Designing a helical minibinder against Thermus Cas2

The site considered here, on the CRISPR-associated endonuclease Cas2 from Thermus, posed a problem of mixed chemistry. Nonpolar side chains from a helix and nearby strands lay among lysine, arginine and glutamate residues, so a binder had to cover a greasy surface while accommodating the charges around it.

Target sequence: MRIVVSYDIPDDTRRLKMAALLKSYGERVQLSVFEAELNPYQLKNMLGKIRELMEPEDSVRVYLLGKDWKKRTLTLGRAAPLSFPEDDVI

Starting binder, 66 residues: MSEEERRERLRALERQMQRWARDLREEFKEELEERGVSPEEASAAAERGFRELMSVLRSLGAKFLS

Predicted complex (target, then binder):
């Protein structure tokens, strides 16, 4: 199952923790947008960890994409996943 | 928000979660069948996965609408 997670988290520390959490499930495709291929058990586990991290001022959206998601997804401009500072050791 | 508004939002969220979980269950069942799992085994595995998913979705709803 292909999914998209988008978040808006005002707190810098929680936002970094959310990014680290989501990297264990999928790839960052925009600054605050991740894509993942998950089965229902992996999705349940991810949502449980998101629940523990989120505060009431945070916003997280989870989109379930159908089997035709590649045909129905258009990418313009830079297409590759972004490289982020916490991922670069050197 | 009023108690009545909260109950209505929880019911609407429950309906959305059930539609979401139903679609996931059917897609997961189809994926298992494509990998050679029998229809009966695929249905049972899909149902177990979605019961667990519904549990976490309800806890998320309770955390943010209570």
């Amino acid at each position: 199952m292909r999914i998209v997670v988008s978040y808006d988290i005002p707190d810098d520390t929680r936002r970094l923790k959310m990014a680290a959490l989501l990297k264990s499930y999928g790839e960052r495709v925009q600054l605050s947008v991740f894509e993942a291929e998950l089965n229902p058990y992996q999705l349940k586990n991810m949502l449980g960890k998101i629940r523990e991290l989120m505060e009431p001022e945070d916003s997280v959206r989870v989109y379930l994409l159908g089997k035709d998601w590649k045909k129905r997804t258009l990418t313009l401009g830079r297409a590759a996943p972004l490289s982020f500072p916490e991922d670069d050791v050197i | 928000m009023s108690e009545e508004e909260r109950r209505e939002r929880l019911r609407a969220l429950e309906r959305q979660m059930q539609r979401w979980a139903r679609d996931l269950r059917e897609e997961f069942k189809e994926e298992l069948e494509e990998r050679g799992v029998s229809p009966e085994e695929a249905s049972a595995a899909a149902e177990r996965g979605f019961r667990e998913l519904m549990s976490v979705l309800r806890s998320l709803g309770a955390k943010f609408l209570s």

All structures and outcomes were computed from models of the complex, and none was measured.

The starting binder presented two helices. On helix 1, W20 and L24 lay against a patch formed by target M1, L43, L47, V62 and L64. On helix 2, L53, V56 and L60 followed the target helix from L43 to R51. Each trial was made from, and compared with, the best design so far.

Trial 1 made the substitution F28->Y in helix 1, which was expected to help and was kept. The phenylalanine had rested on target P40, whereas the tyrosine touched both P40 and M1. Its hydroxyl lengthened the side chain and gave it a polar tip, which may have suited this edge of the nonpolar patch.

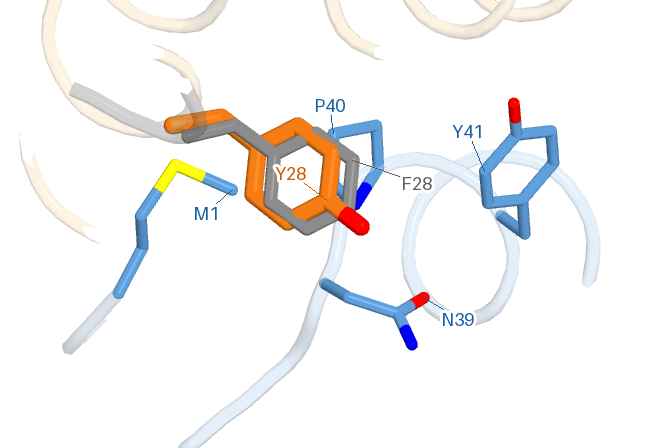
Binder F28->Y near target M1 and P40, with the old side chain gray, the new one orange and target residues blue. Throughout, dashed lines are the polar contacts of just the one model drawn; the text follows the consensus of the predictions, so the two can differ.

Trial 2 combined E27->H and E30->K in helix 1, and the variant scored below the best design so far. Histidine preserved the contact with target M1, but position 30 lost its salt bridge to target K67, and binder Y28 lost touch with M1. Placing a lysine near a lysine was a plausible cause, although the substitutions were not tested separately. Both glutamates stayed.

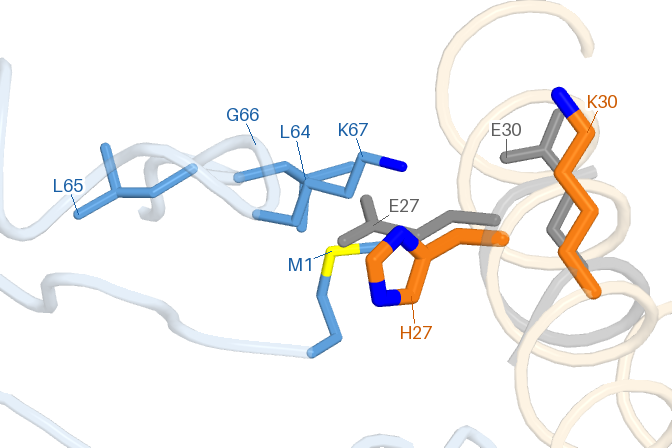
Binder E27->H and E30->K near target M1, L64 and K67.

Trial 3, Y28->N, was predicted to destabilize the complex greatly and was dropped. Tyrosine had spanned target M1 and P40, while the asparagine variant could not be placed reliably on the target. A short polar amide probably could not replace the broad packing face of a ring.

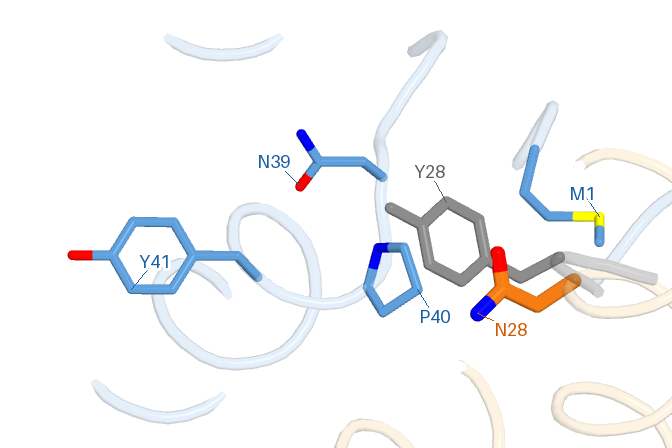
Binder Y28->N beside target M1, N39, P40 and Y41.

In trial 4, F64->L near the end of helix 2 made the modelled interaction stronger and was carried forward. Phenylalanine had lain across M54, E55 and P56 of a target loop, while leucine touched only M54. The smaller footprint did not explain the gain, though an aliphatic side chain may have fitted more easily against the methionine.

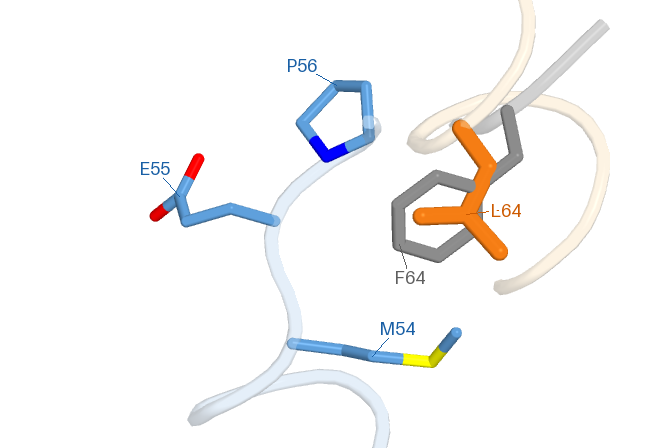
Binder F64->L at the target loop containing M54, E55 and P56.

Trial 5 introduced E52->W in helix 2 and underperformed badly in silico. The binder's glutamate had lain against target Y41 and K44, forming a salt bridge with the lysine. With tryptophan, no dependable binding arrangement emerged. Either the lost charge or the added bulk could have been responsible, and glutamate was retained.

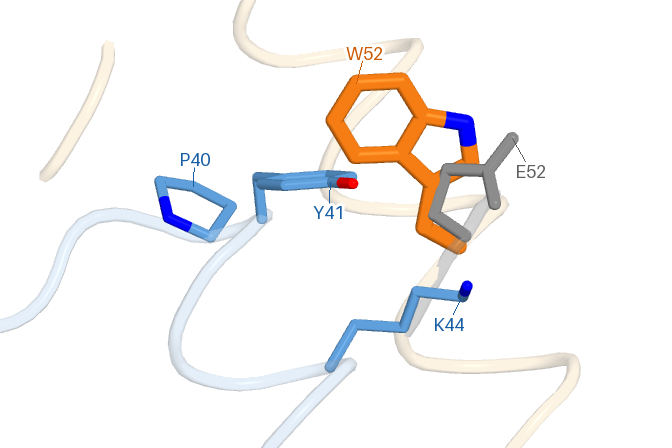
Binder E52->W near target P40, Y41 and K44.

Trial 6 paired L53->F with L60->R in helix 2, scored far below the best design so far, and was discarded. Binder L53 had contacted target P40, L43 and K44, and binder L60 had contacted L47 and R51. The variant's position on the target was uncertain. Phenylalanine may have crowded the target helix, or arginine may have been repelled by target R51.

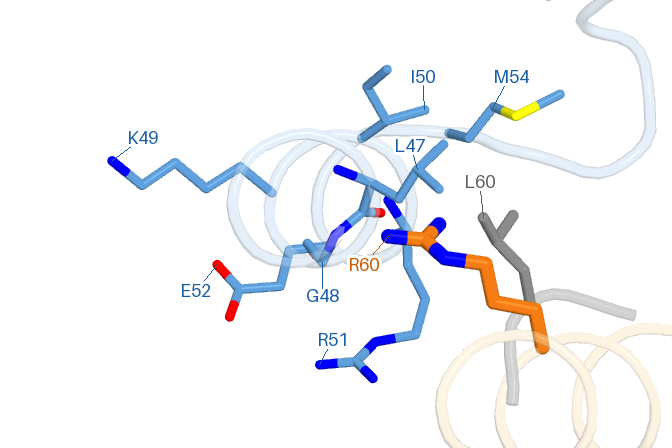
Binder L60->R, overlaid on the earlier design's pose, near target L47 and R51.

Trial 7, Y28->F, was expected to hurt considerably, so tyrosine stayed. This reversed the first substitution, now with leucine at binder position 64. Both rings touched target M1 and P40, so the contacts did not account for the difference. Still, the comparison favored the hydroxyl in both backgrounds.

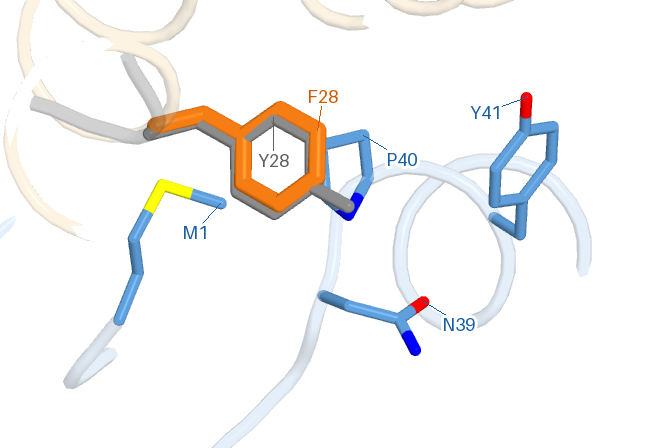
Binder Y28->F beside target M1 and P40.

Trial 8 made A45->I and L53->M in helix 2, and the modelled interaction got weaker. Binder A45 had grazed target Y41, but isoleucine found no lasting partner. Methionine kept target L43 and K44 while exchanging P40 for L47. Elsewhere, binder W20 and S59 gained packing, while Y28 and E31 lost their contacts with target M1. These scattered changes suggested a less favorable seating of the helices, and neither substitution was kept.

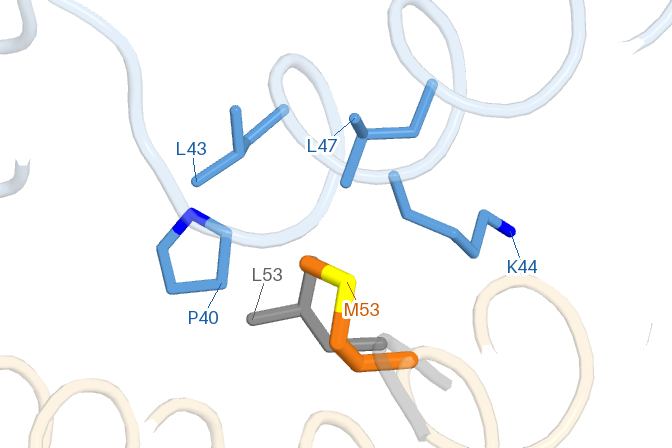
Binder L53->M among target P40, L43, K44 and L47.

Trial 9, E27->M in helix 1, was predicted to stabilize the complex and was adopted. Glutamate had touched only target M1, whereas methionine also reached target L64. Both partners were nonpolar, so a flexible, uncharged side chain probably covered them without the cost of drawing a carboxylate out of water.

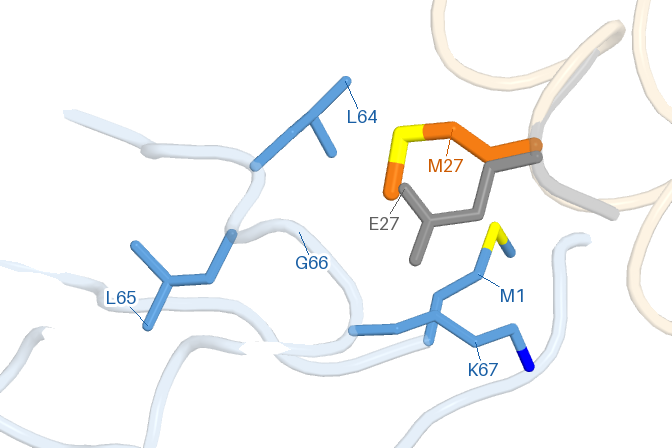
Binder E27->M near target M1 and L64.

In trial 10, Y28->H made the modelled interaction much weaker and was rejected. Histidine held on to target P40 but lost M1, and on the other helix binder E52 and L53 lost packing against target K44 and L43, respectively. The smaller, more polar ring apparently could not supply the reach and surface of tyrosine.

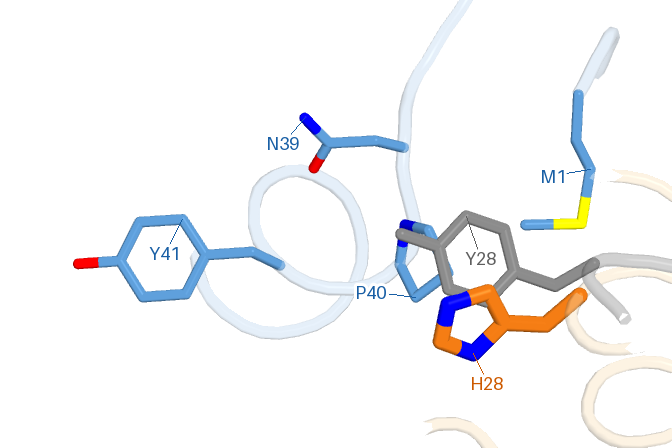
Binder Y28->H beside target M1, P40 and Y41.

Trial 11 combined W20->F in helix 1 with E52->K in helix 2, and it underperformed by a wide margin in silico. Tryptophan had covered target L43, V62 and L64 and donated a hydrogen bond to the V62 backbone, while glutamate had paired with target K44. The variant had no convincing placement. Phenylalanine lacked that donor and lysine reversed the charge, so either could have contributed. Neither was carried forward.

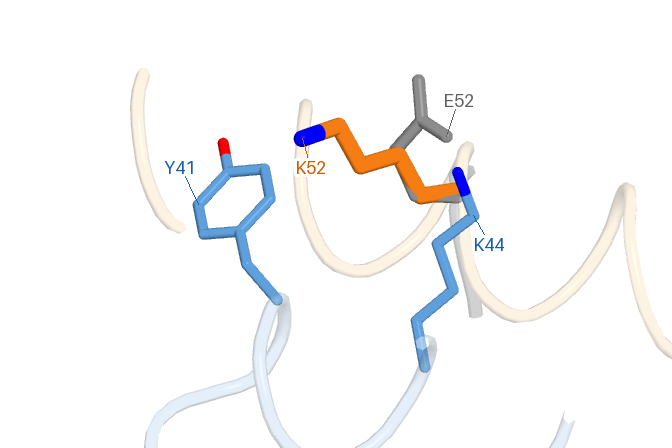
Binder E52->K, overlaid on the earlier design's pose, near target Y41 and K44.

Trial 12, L60->G, was predicted to destabilize the complex severely, and leucine remained. It had rested on target L47 and R51, and without it the binding arrangement was poorly defined. Glycine offered no side chain for packing, and its flexible backbone may also have loosened helix 2.

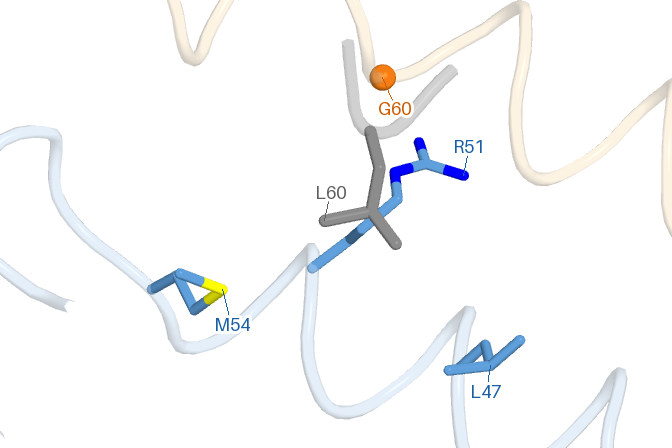
Binder L60->G near target L47, R51 and M54.

Trial 13 brought together L24->W, V56->T and K63->W, and it scored far below the best design so far. On helix 1, W24 added target L43 to the leucine's partners. On helix 2, T56 kept target L47 but lost K44, and W63 stayed against target R51 but lacked the lysine's hydrogen bonds to the R51 and M54 backbone. Binder E52 also lost its salt bridge, and Y28 its contact with target M1. The losses presumably outweighed the added packing, but no single substitution could be blamed, and all were dropped.

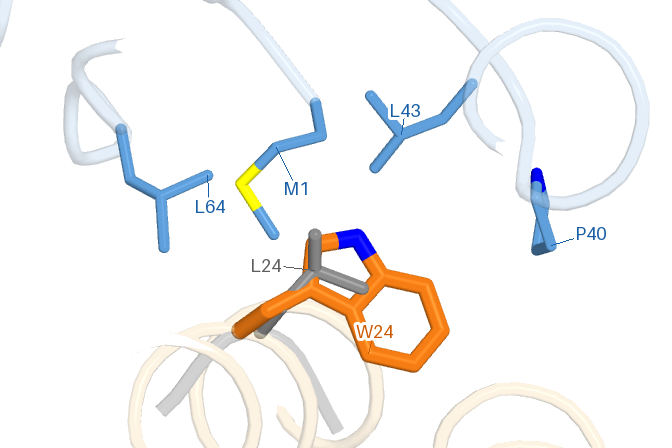
Binder L24->W among target M1, P40, L43 and L64.

Trial 14 paired D23->A in helix 1 with L60->I in helix 2, and it outperformed the best design so far in silico. Position 23 only brushed target L64 before and after, and isoleucine kept the contacts with target L47 and R51. The binder's own L64 newly reached target P56. Alanine may have steadied its helix, or isoleucine's branching may have adjusted the fit. Both were kept, with the credit unresolved.

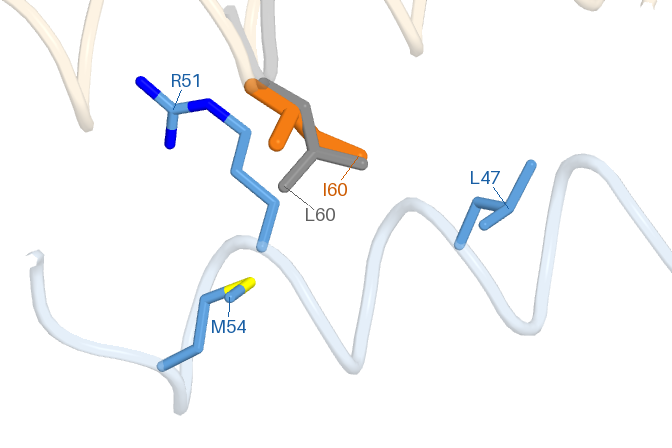
Binder L60->I near target L47, R51 and M54.

Trial 15 made L10->R, G49->A and E52->S, which together were expected to help and were all adopted. Position 10 in helix 1 had no persistent target contact in either form. In helix 2, alanine settled against target P40, which glycine had scarcely reached, while serine gave up the salt bridge and only skimmed target K44. The added methyl group was a plausible, though not isolated, source of the gain. The salt bridge appeared dispensable in this background, hinting that bulk had been the trouble with tryptophan at binder position 52.

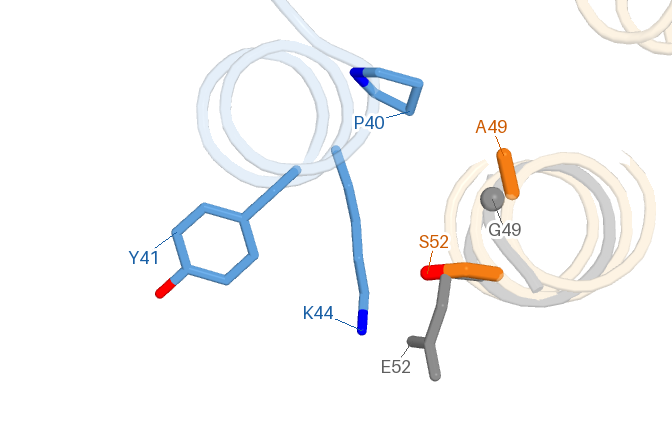
Binder E52->S and G49->A near target P40, Y41 and K44.

In trial 16, I60->Y made the modelled interaction weaker, and isoleucine was retained. Tyrosine still lay against target L47 and R51 and added hydrogen bonds to their backbone. However, binder S59 lost its backbone hydrogen bond to target R51, and binder L64 came away from target M54 and P56. The larger ring seemed to gain its contacts at its neighbors' expense.

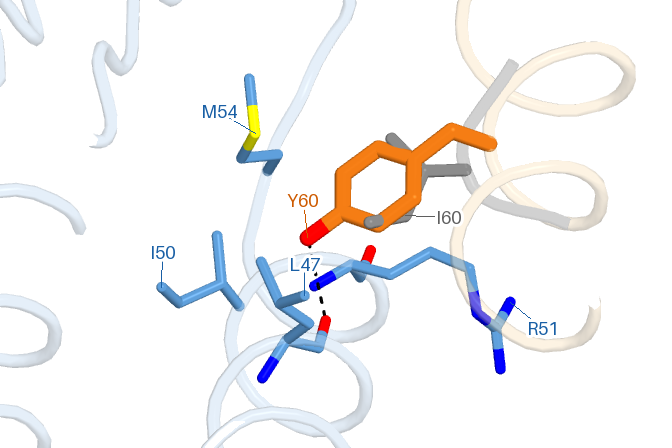
Binder I60->Y near target L47, R51 and M54.

The best design overall was that of trial 15, which scored far above the start in silico. It carried L10->R, D23->A, E27->M, F28->Y, G49->A, E52->S, L60->I and F64->L.

Final sequence: MSEEERRERRRALERQMQRWARALREMYKEELEERGVSPEEASAAAERAFRSLMSVLRSIGAKLLS

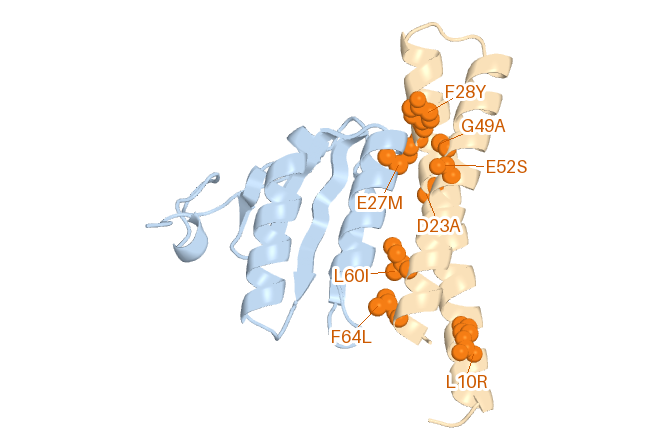
The final complex, with the target pale blue, the binder pale orange and side chains that differ from the start as orange spheres.

On binder helix 1, the predictions favored a largely nonpolar face over target M1, P40, L43, V62 and L64. Binder position 28 showed the clearest preference, with tyrosine well ahead of phenylalanine, histidine and asparagine, and methionine was preferred to glutamate at 27. Binder W20, with its hydrogen bond to the target backbone, and L24 completed this face, although both were changed only alongside other residues.

On binder helix 2, the predictions favored compact aliphatic side chains: A49 against target P40, binder L53, V56 and I60 along the target helix, and binder L64 at the loop beyond it. Binder S59 and K63 added hydrogen bonds around target R51, and binder position 52 accepted glutamate or serine. Several of these preferences rested on combined substitutions and were correspondingly less certain. The models disfavored removing the side chain at binder position 60, placing large rings at 52 or 60, and combinations that put positive charge beside target K44, R51 or K67. They tended to favor side chains that fitted without disturbing their neighbors' contacts.